# Reading a nanobody's interface with a gene transfer agent protein

The surface this nanobody covers is mostly helical, with a cluster of hydrophobic side chains, several acidic residues around it, and a histidine and tyrosines alongside. It belongs to a bacterial gene transfer agent family protein.

Target sequence: MMKTGQTRHICFDIGETQFPIRPKMALICQIEDEICGLPQLLQKLRGGEWTLCDLVTLVHIILAEEGASYDYYELGDHILAAGSSVYHEKVTAFIALCLGESFRKE

Starting nanobody: QVQLVETGGGLVQAGGSLRLSCATSGFTIRAAFAGWYRQAPGKERELVASIILEDYTHYADSVKGRFTISRDNAKNTISLEMNSLKPDDTAVYYCNIGIFFSPGETNWGQGTQVTVSS

Structure prediction before any mutation:
Amino acid sequence: MMKTGQTRHICFDIGETQFPIRPKMALICQIEDEICGLPQLLQKLRGGEWTLCDLVTLVHIILAEEGASYDYYELGDHILAAGSSVYHEKVTAFIALCLGESFRKE
Amino acid sequence: QVQLVETGGGLVQAGGSLRLSCATSGFTIRAAFAGWYRQAPGKERELVASIILEDYTHYADSVKGRFTISRDNAKNTISLEMNSLKPDDTAVYYCNIGIFFSPGETNWGQGTQVTVSS
């Protein structure tokens, strides 16, 4: 087993609770089953091909697969209050991490 | 492309019930949003019921308590159960699905006519 890079998880903060989310095949399969393949999803995230509801939905899927069940509208309100750009960056980084992109700086 | 086919409309007397069904184009597609809309002659199309994921529903005030939206992902269908129908519910009913991460890729079917006689 080999481990490389600096970052092995993306931390999602919902209120005072932190969720370190790691790439796991079960989570990846759930995302791909519900949305689309990760390379295409990354392109859509980077290219502006998404709505705020899509973003909230993707965060909801990720948290539910990790065992955290939030009301959809309450989660959405939190994301709006904390800043949707923050979660867009976190989700994009997570999908890129799943695809083996490195975020290390030299 | 996603194609939508609405069925289950018809003529019913006031107080009656109908169940509408919306089938997708045969793909297993999970929508972020699914909704039933209606359009009466001379009026704008209006949202009457919506469902996000499996559990989060919303209803127009005019149908709350009488209509129930549901989704069956195994059958790729979205249903609208309509009870206690009123003449004011007479309209063409359309379903629509917001596909995850595909904004602007919505298609309207031909709709299904619901006519409620007094």
């Amino acid at each position: 087993m080999m481990k490389t890079g600096q970052t092995r998880h993306i931390c999602f903060d919902i209120g005072e609770t932190q969720f370190p989310i790691r790439p796991k095949m079960a989570l990846i399969c759930q995302i791909e089953d519900e949305i689309c393949g990760l390379p295409q999803l990354l392109q859509k995230l980077r290219g502006g091909e998404w709505t705020l509801c899509d973003l909230v939905t993707l965060v909801h899927i990720i948290l539910a697969e990790e065992g955290a069940s939030y009301d959809y509208y309450e989660l959405g309100d939190h994301i709006l209050a904390a800043g949707s750009s923050v979660y867009h960056e976190k989700v994009t980084a997570f999908i890129a991490l799943c695809l083996g992109e490195s975020f290390r700086k030299e | 492309q996603v194609q939508l086919v609405e069925t289950g409309g018809g003529l019913v007397q006031a107080g009656g019930s109908l169940r509408l069904s919306c089938a997708t184009s045969g793909f297993t597609i999970r929508a972020a949003f699914a909704g039933w809309y209606r359009q009466a002659p001379g009026k704008e199309r209006e949202l009457v019921a919506s469902i996000i994921l499996e559990d989060y529903t919303h209803y127009a005030d005019s149908v709350k308590g009488r209509f129930t939206i549901s989704r069956d992902n195994a059958k790729n269908t979205i249903s609208l159960e309509m009870n206690s129908l009123k003449p004011d519910d007479t309209a063409v009913y359309y379903c629509n699905i917001g596909i995850f991460f595909s904004p602007g890729e919505t298609n309207w079917g031909q709709g299904t006519q619901v006519t409620v006689s007094s």

All structures and changes in binding described here come from computation, and none has been checked by measurement. Residues are numbered sequentially along each chain, without an antibody numbering scheme. Each mutant is built on, and compared with, the baseline, meaning the best design so far.

## 1. F100H

Would F100H help or hurt the interaction with the target?

Result: It is predicted to hurt a great deal. The binder's F100, in CDR3, rests against the target's I35 and T57, whereas the histidine mutant cannot be placed reliably on the target. A smaller, more polar ring is probably a poor partner for these largely nonpolar side chains. F100 stays.

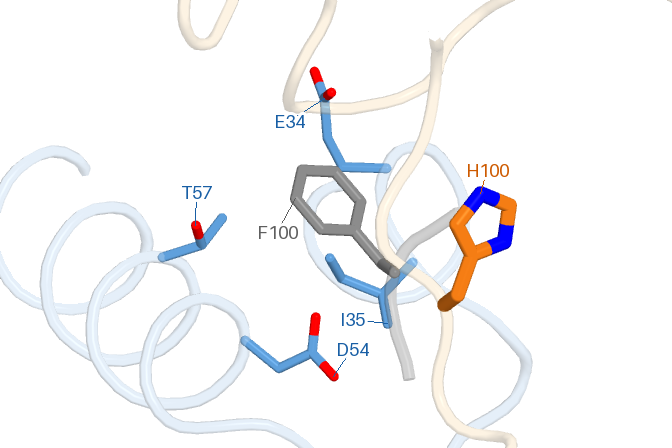
F100H near the target's E34, I35, D54 and T57, with the old side chain in gray, the new one in orange and target residues in blue. In every panel, a dashed line is a polar contact in that particular model; the text goes by what most predictions agree on, which may be fewer bonds.

## 2. T28S

With T28S, is binding tightened or loosened?

Result: Seemingly neither, according to the prediction. Neither threonine nor serine at this CDR1 position makes lasting contact with the target, so removing a methyl group plausibly matters little. The baseline keeps T28.

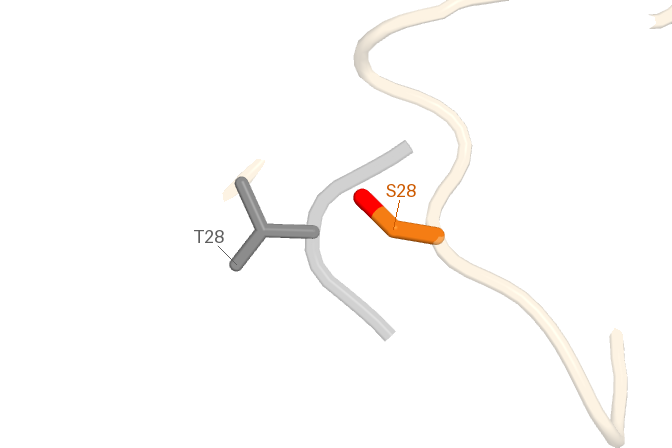
T28S, with no target residue near enough to be drawn.

## 3. R30S

What does R30S do to affinity for the target?

Result: It lowers predicted affinity sharply. The binder's R30, in CDR1, forms a salt bridge with the target's D33 and lies against E34. With serine, no dependable complex emerges, probably because it has neither the reach nor the charge to engage this acidic pair. R30 is retained.

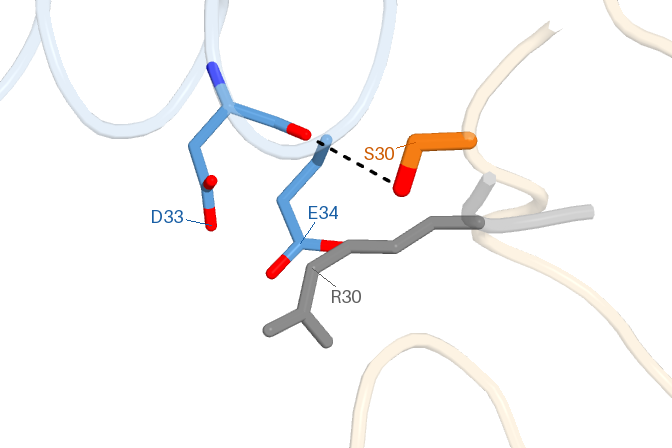
R30S beside the target's D33 and E34.

## 4. A32H

Does A32H weaken binding?

Result: No, predicted binding looks essentially unaffected. The binder's A32, in CDR1, only grazes the target's D54. Histidine also brushes C53 and T57, and the binder's R30 gains contact with the target's I35. There seems to be room for the ring but little for it to grip, and it is not adopted.

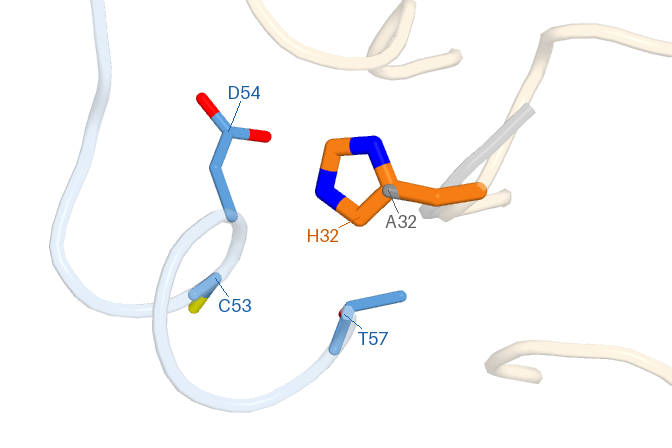
A32H near the target's C53, D54 and T57.

## 5. Y56R+F100Y

Should I worry about what Y56R+F100Y does to binding?

Result: Yes, binding is predicted to worsen severely. The binder's Y56, in CDR2, lies against the target's H60, D71 and Y72, while F100 meets I35 and T57. The mutant puts a charge at the first site and a hydroxyl at the second, and has no convincing bound arrangement. Either mutation could be responsible, and both are dropped.

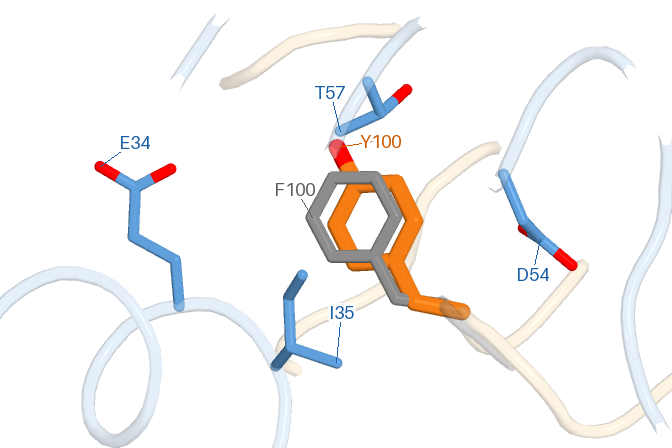
F100Y near the target's E34, I35, D54 and T57.

## 6. I52G+F100N

Would I52G+F100N help or hurt the interaction?

Result: The prediction is that it hurts badly. Glycine removes the CDR2 side chain that leans on the target's Y72, and asparagine puts a small polar amide in place of the ring against I35 and T57. No reliable complex forms in the model. Lost nonpolar packing is a likely cause, though the mutations cannot be judged separately. Neither is kept.

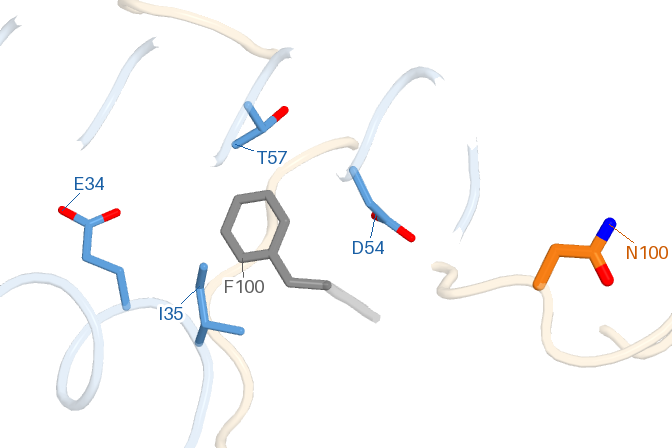
F100N laid onto the earlier design's pose, near the target's E34, I35, D54 and T57.

## 7. I52T

Does I52T tighten or loosen binding?

Result: It loosens it greatly, by the look of the prediction. The binder's I52 sits against the target's Y72, and threonine leaves the nanobody without a trustworthy placement. Threonine is branched like isoleucine but smaller and polar, which suggests that the tyrosine needs a substantial hydrophobic partner. I52 stays.

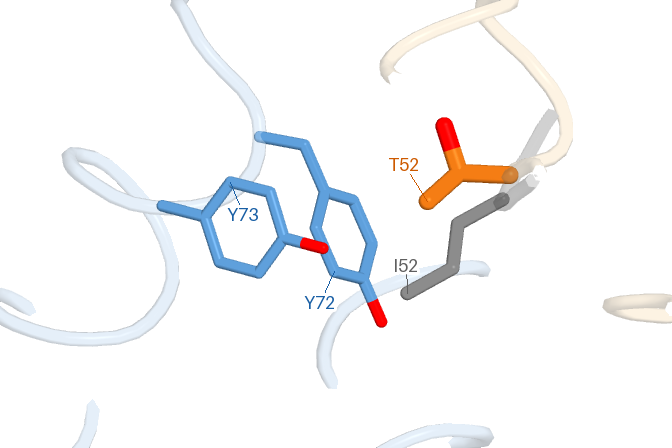
I52T laid onto the earlier design's pose, beside the target's Y72 and Y73.

## 8. I99R

What does I99R do to affinity?

Result: It raises predicted affinity. The binder's I99, in CDR3, only skims the target's D54, and arginine makes no persistent contact at all, although the binder's A31 now settles against the target's E34. Direct contacts do not explain the gain; extra positive charge near an acidic surface, or a shift in the loop, might. I99R joins the baseline.

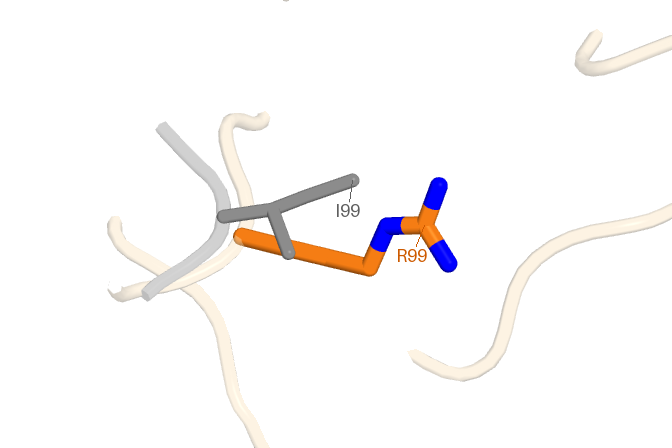
I99R, with no target residue close enough to appear.

## 9. A31S+F100H

Does A31S+F100H weaken binding?

Result: Yes, and the predicted loss is large. In the baseline, the binder's A31, in CDR1, contacts the target's E34, and F100 contacts I35 and T57. With both made more polar, the model finds no credible complex. F100H was very damaging by itself earlier, so this says little about serine. Both mutations are discarded.

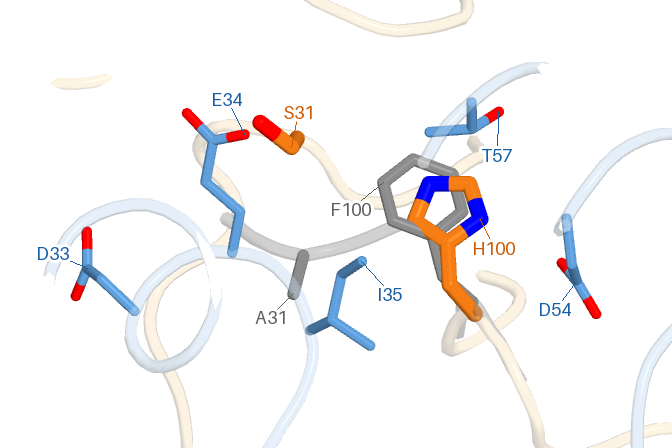
A31S+F100H near the target's D33, E34, I35, D54 and T57.

## 10. F33R

Is F33R a cause for concern?

Result: No, it is expected to enhance binding. The binder's F33, in CDR1, has no stable contact with the target. Arginine just reaches the target's C53, while the binder's P103 loses contact with W50. These small changes hardly explain the improvement, but a positive charge may suit the neighborhood of the target's D54. F33R is carried forward alongside I99R.

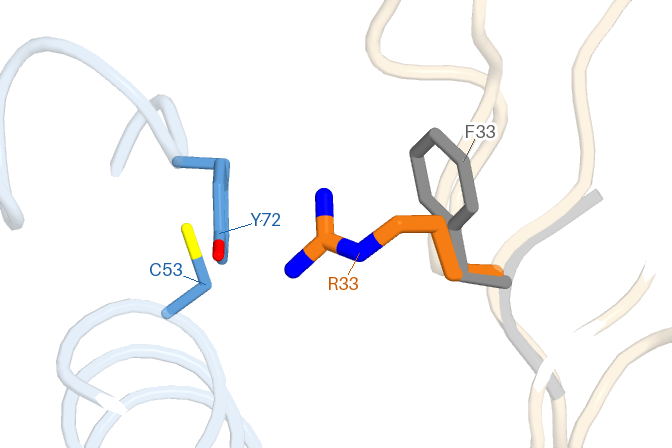
F33R near the target's C53 and Y72.

## 11. F100H

On the current baseline, would F100H help or hurt?

Result: It is predicted to hurt, though less drastically than before. This time a complex can be modelled: histidine keeps the contact with the target's T57 but loses I35, while the binder's P103 regains W50. That supports the idea that phenylalanine is valuable for its hydrophobic contact with I35. F100 remains.

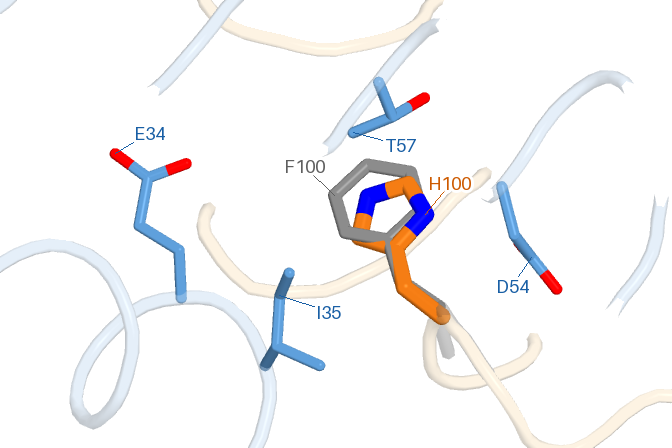
F100H near the target's E34, I35, D54 and T57.

## 12. F100Y+F101I

With F100Y+F101I, is binding tightened or loosened?

Result: Loosened markedly, as computed. The binder's F101, in CDR3, nestles among the target's I35, L41, K44, L45, W50, D54 and L58, with backbone hydrogen bonds to K44 and D54. The mutant has no well-defined position on the target. Isoleucine may underfill this pocket, but the hydroxyl added at position 100 could also be at fault. Both phenylalanines stay.

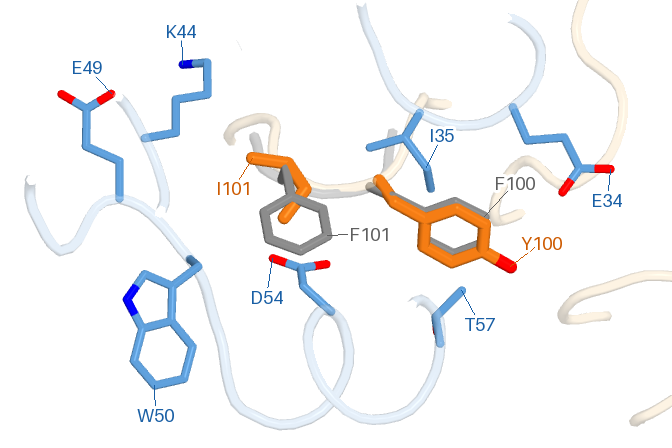
F100Y+F101I among the target's E34, I35, K44, E49, W50, D54 and T57.

## 13. R33I

What happens to affinity with R33I?

Result: Predicted affinity falls. The binder's R33 lightly touches the target's C53, whereas isoleucine holds no contact. Like the original phenylalanine, it is uncharged and fares worse than arginine, hinting that charge matters more here than hydrophobic bulk. R33 is kept.

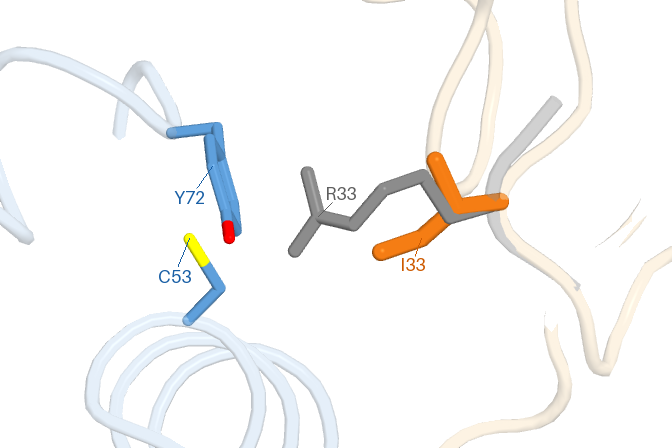
R33I near the target's C53 and Y72.

## 14. F101W

Does F101W weaken binding?

Result: Yes, heavily, in the prediction. Tryptophan keeps phenylalanine's pocket contacts and adds hydrogen bonds to the target's T57 and the backbone of D54. Elsewhere, however, the binder's L53 comes away from the target's T57 and I61, and F100 from I35. The larger ring seems to be accommodated at the expense of neighboring packing. F101 stays.

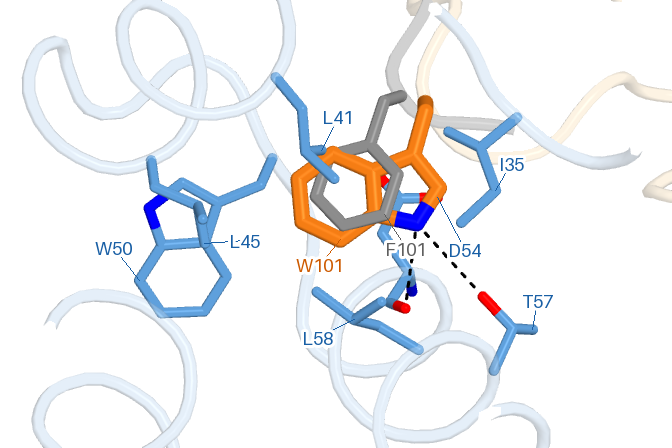
F101W among the target's I35, L41, L45, W50, D54, T57 and L58.

## 15. Y56T

Should I be uneasy about Y56T?

Result: Yes, binding is predicted to worsen. In this baseline, the binder's Y56 lies against the target's H60, D71 and Y72 and hydrogen-bonds to H60 and the backbone of Y70. Threonine trades all of that for contact with Y73, while the binder's P103 recovers W50. The small polar side chain probably offers too little nonpolar surface in exchange. Y56T is set aside.

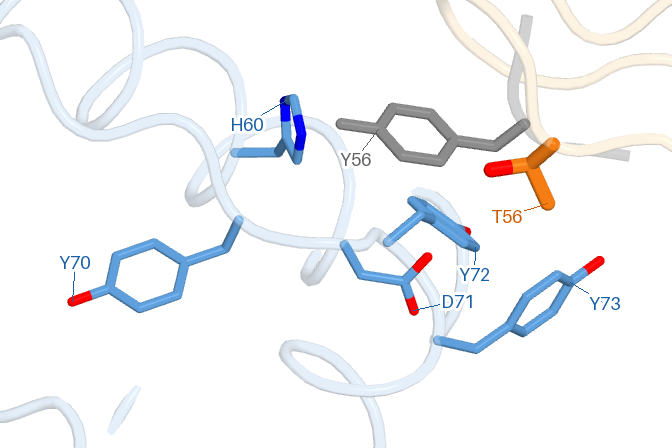
Y56T near the target's H60, Y70, D71, Y72 and Y73.

## 16. R33Y+T57I

Would R33Y+T57I help or hurt the interaction?

Result: It is expected to hurt. Where the binder's R33 only brushed the target's C53, tyrosine hydrogen-bonds to the target's D54 and T57 and to the backbone of C53 and D54. In CDR2, replacing the binder's own T57 removes a faint contact with the target's Y73, and the binder's L53 loses Y72. The new hydrogen bonds may not repay the lost charge, but neither mutation is isolated here. Neither is adopted.

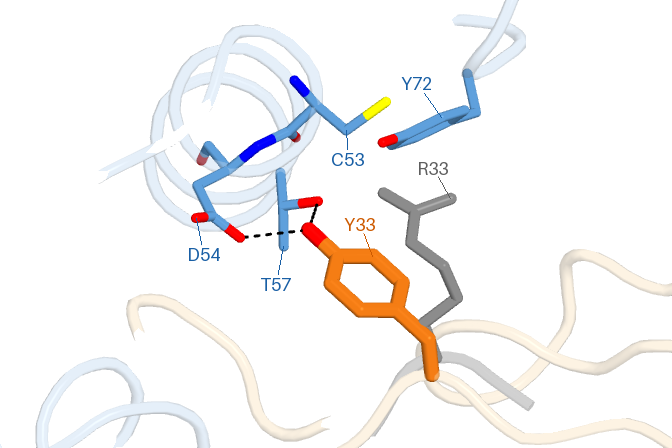
R33Y near the target's C53, D54, T57 and Y72.

## 17. P103H

Is binding tighter or looser with P103H?

Result: Looser, judging by the prediction. Both proline and histidine at this CDR3 position rest on the target's E49, but in the mutant the binder's F100 loses the target's I35. Proline's rigid backbone may help hold the loop so that F100 reaches its partner. P103 is retained.

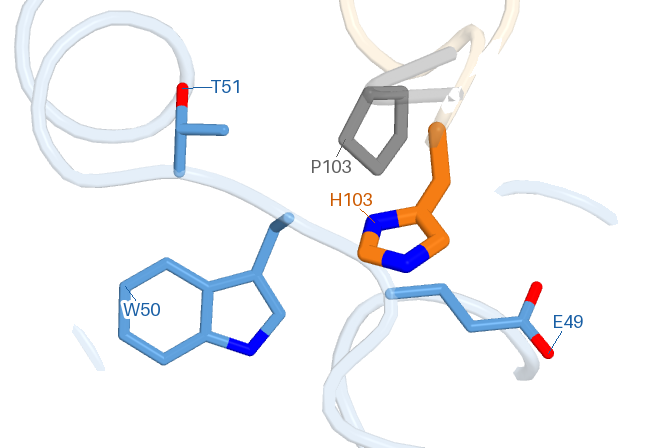
P103H near the target's E49, W50 and T51.

## 18. T28S+Y56I

What does T28S+Y56I do to affinity?

Result: It raises predicted affinity. The binder's position 28 remains out of contact. Isoleucine at 56 gives up tyrosine's hydrogen bonds and its contacts with the target's H60 and D71, and lies against both Y72 and Y73. The binder's R30 exchanges a salt bridge with the target's E34 for contact with D33, and L53 leaves H60 and Y72.

Since T28S alone made little difference on an earlier baseline, Y56I is the likelier contributor, although it is never tested alone. A hydrophobic side chain spanning both tyrosines may succeed where threonine falls short. Both mutations enter the baseline.

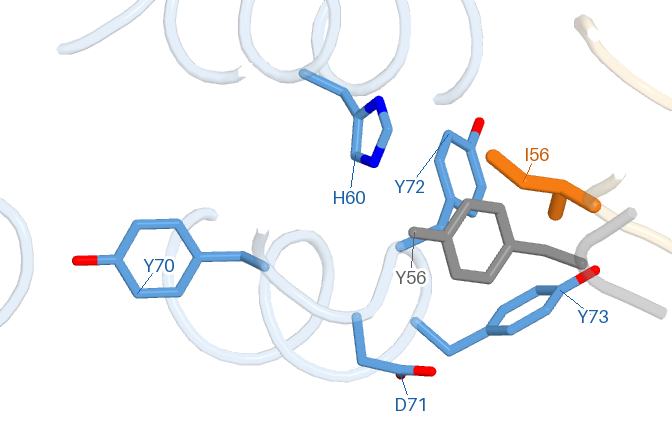
Y56I near the target's H60, Y70, D71, Y72 and Y73.

## What the target wants from a binder

The best design overall is T28S+F33R+Y56I+I99R. It is predicted to bind far better than the starting nanobody, with moderate confidence in the modelled interface.

Final nanobody: QVQLVETGGGLVQAGGSLRLSCATSGFSIRAARAGWYRQAPGKERELVASIILEDITHYADSVKGRFTISRDNAKNTISLEMNSLKPDDTAVYYCNIGRFFSPGETNWGQGTQVTVSS

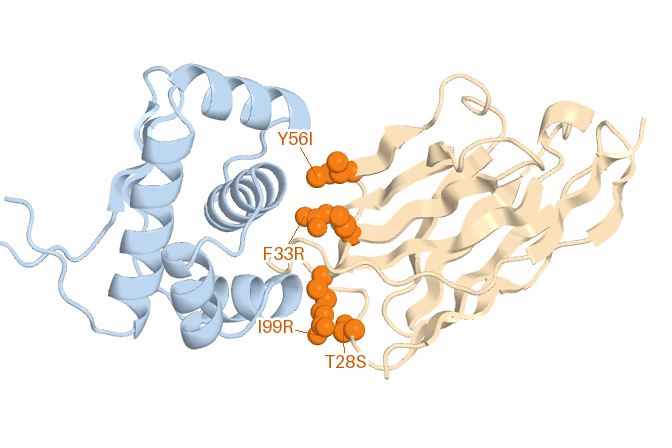
The whole final complex, with the target in pale blue, the binder in pale orange and the side chains that differ from the start as orange spheres.

The predictions favor a hydrophobic anchor in CDR3. The binder's F101 fills the pocket lined by the target's I35, L41, L45, W50 and L58, with backbone hydrogen bonds to K44 and D54. Beside it, F100 covers the target's I35 and T57, and P103 meets E49 and W50.

In CDR2, they favor aliphatic side chains: the binder's I52 against the target's Y72, I56 against Y72 and Y73, and L53 against T57 and I61.

Around this packing, they favor arginine at binder positions 30, 33 and 99. In the final model, R30 lies against the target's D33, with A31 against E34, and R33 forms a salt bridge with D54. R99 has no lasting partner, so its role is uncertain. Binder positions 28 and 32 tolerate the substitutions tried.

The predictions argue against making binder positions 52, 56 or 100 smaller and more polar, enlarging F101 to tryptophan, replacing P103 with histidine, or giving up the arginines at 30 and 33. Extra hydrogen bonds are no guarantee of better predicted binding, especially when packing is lost elsewhere.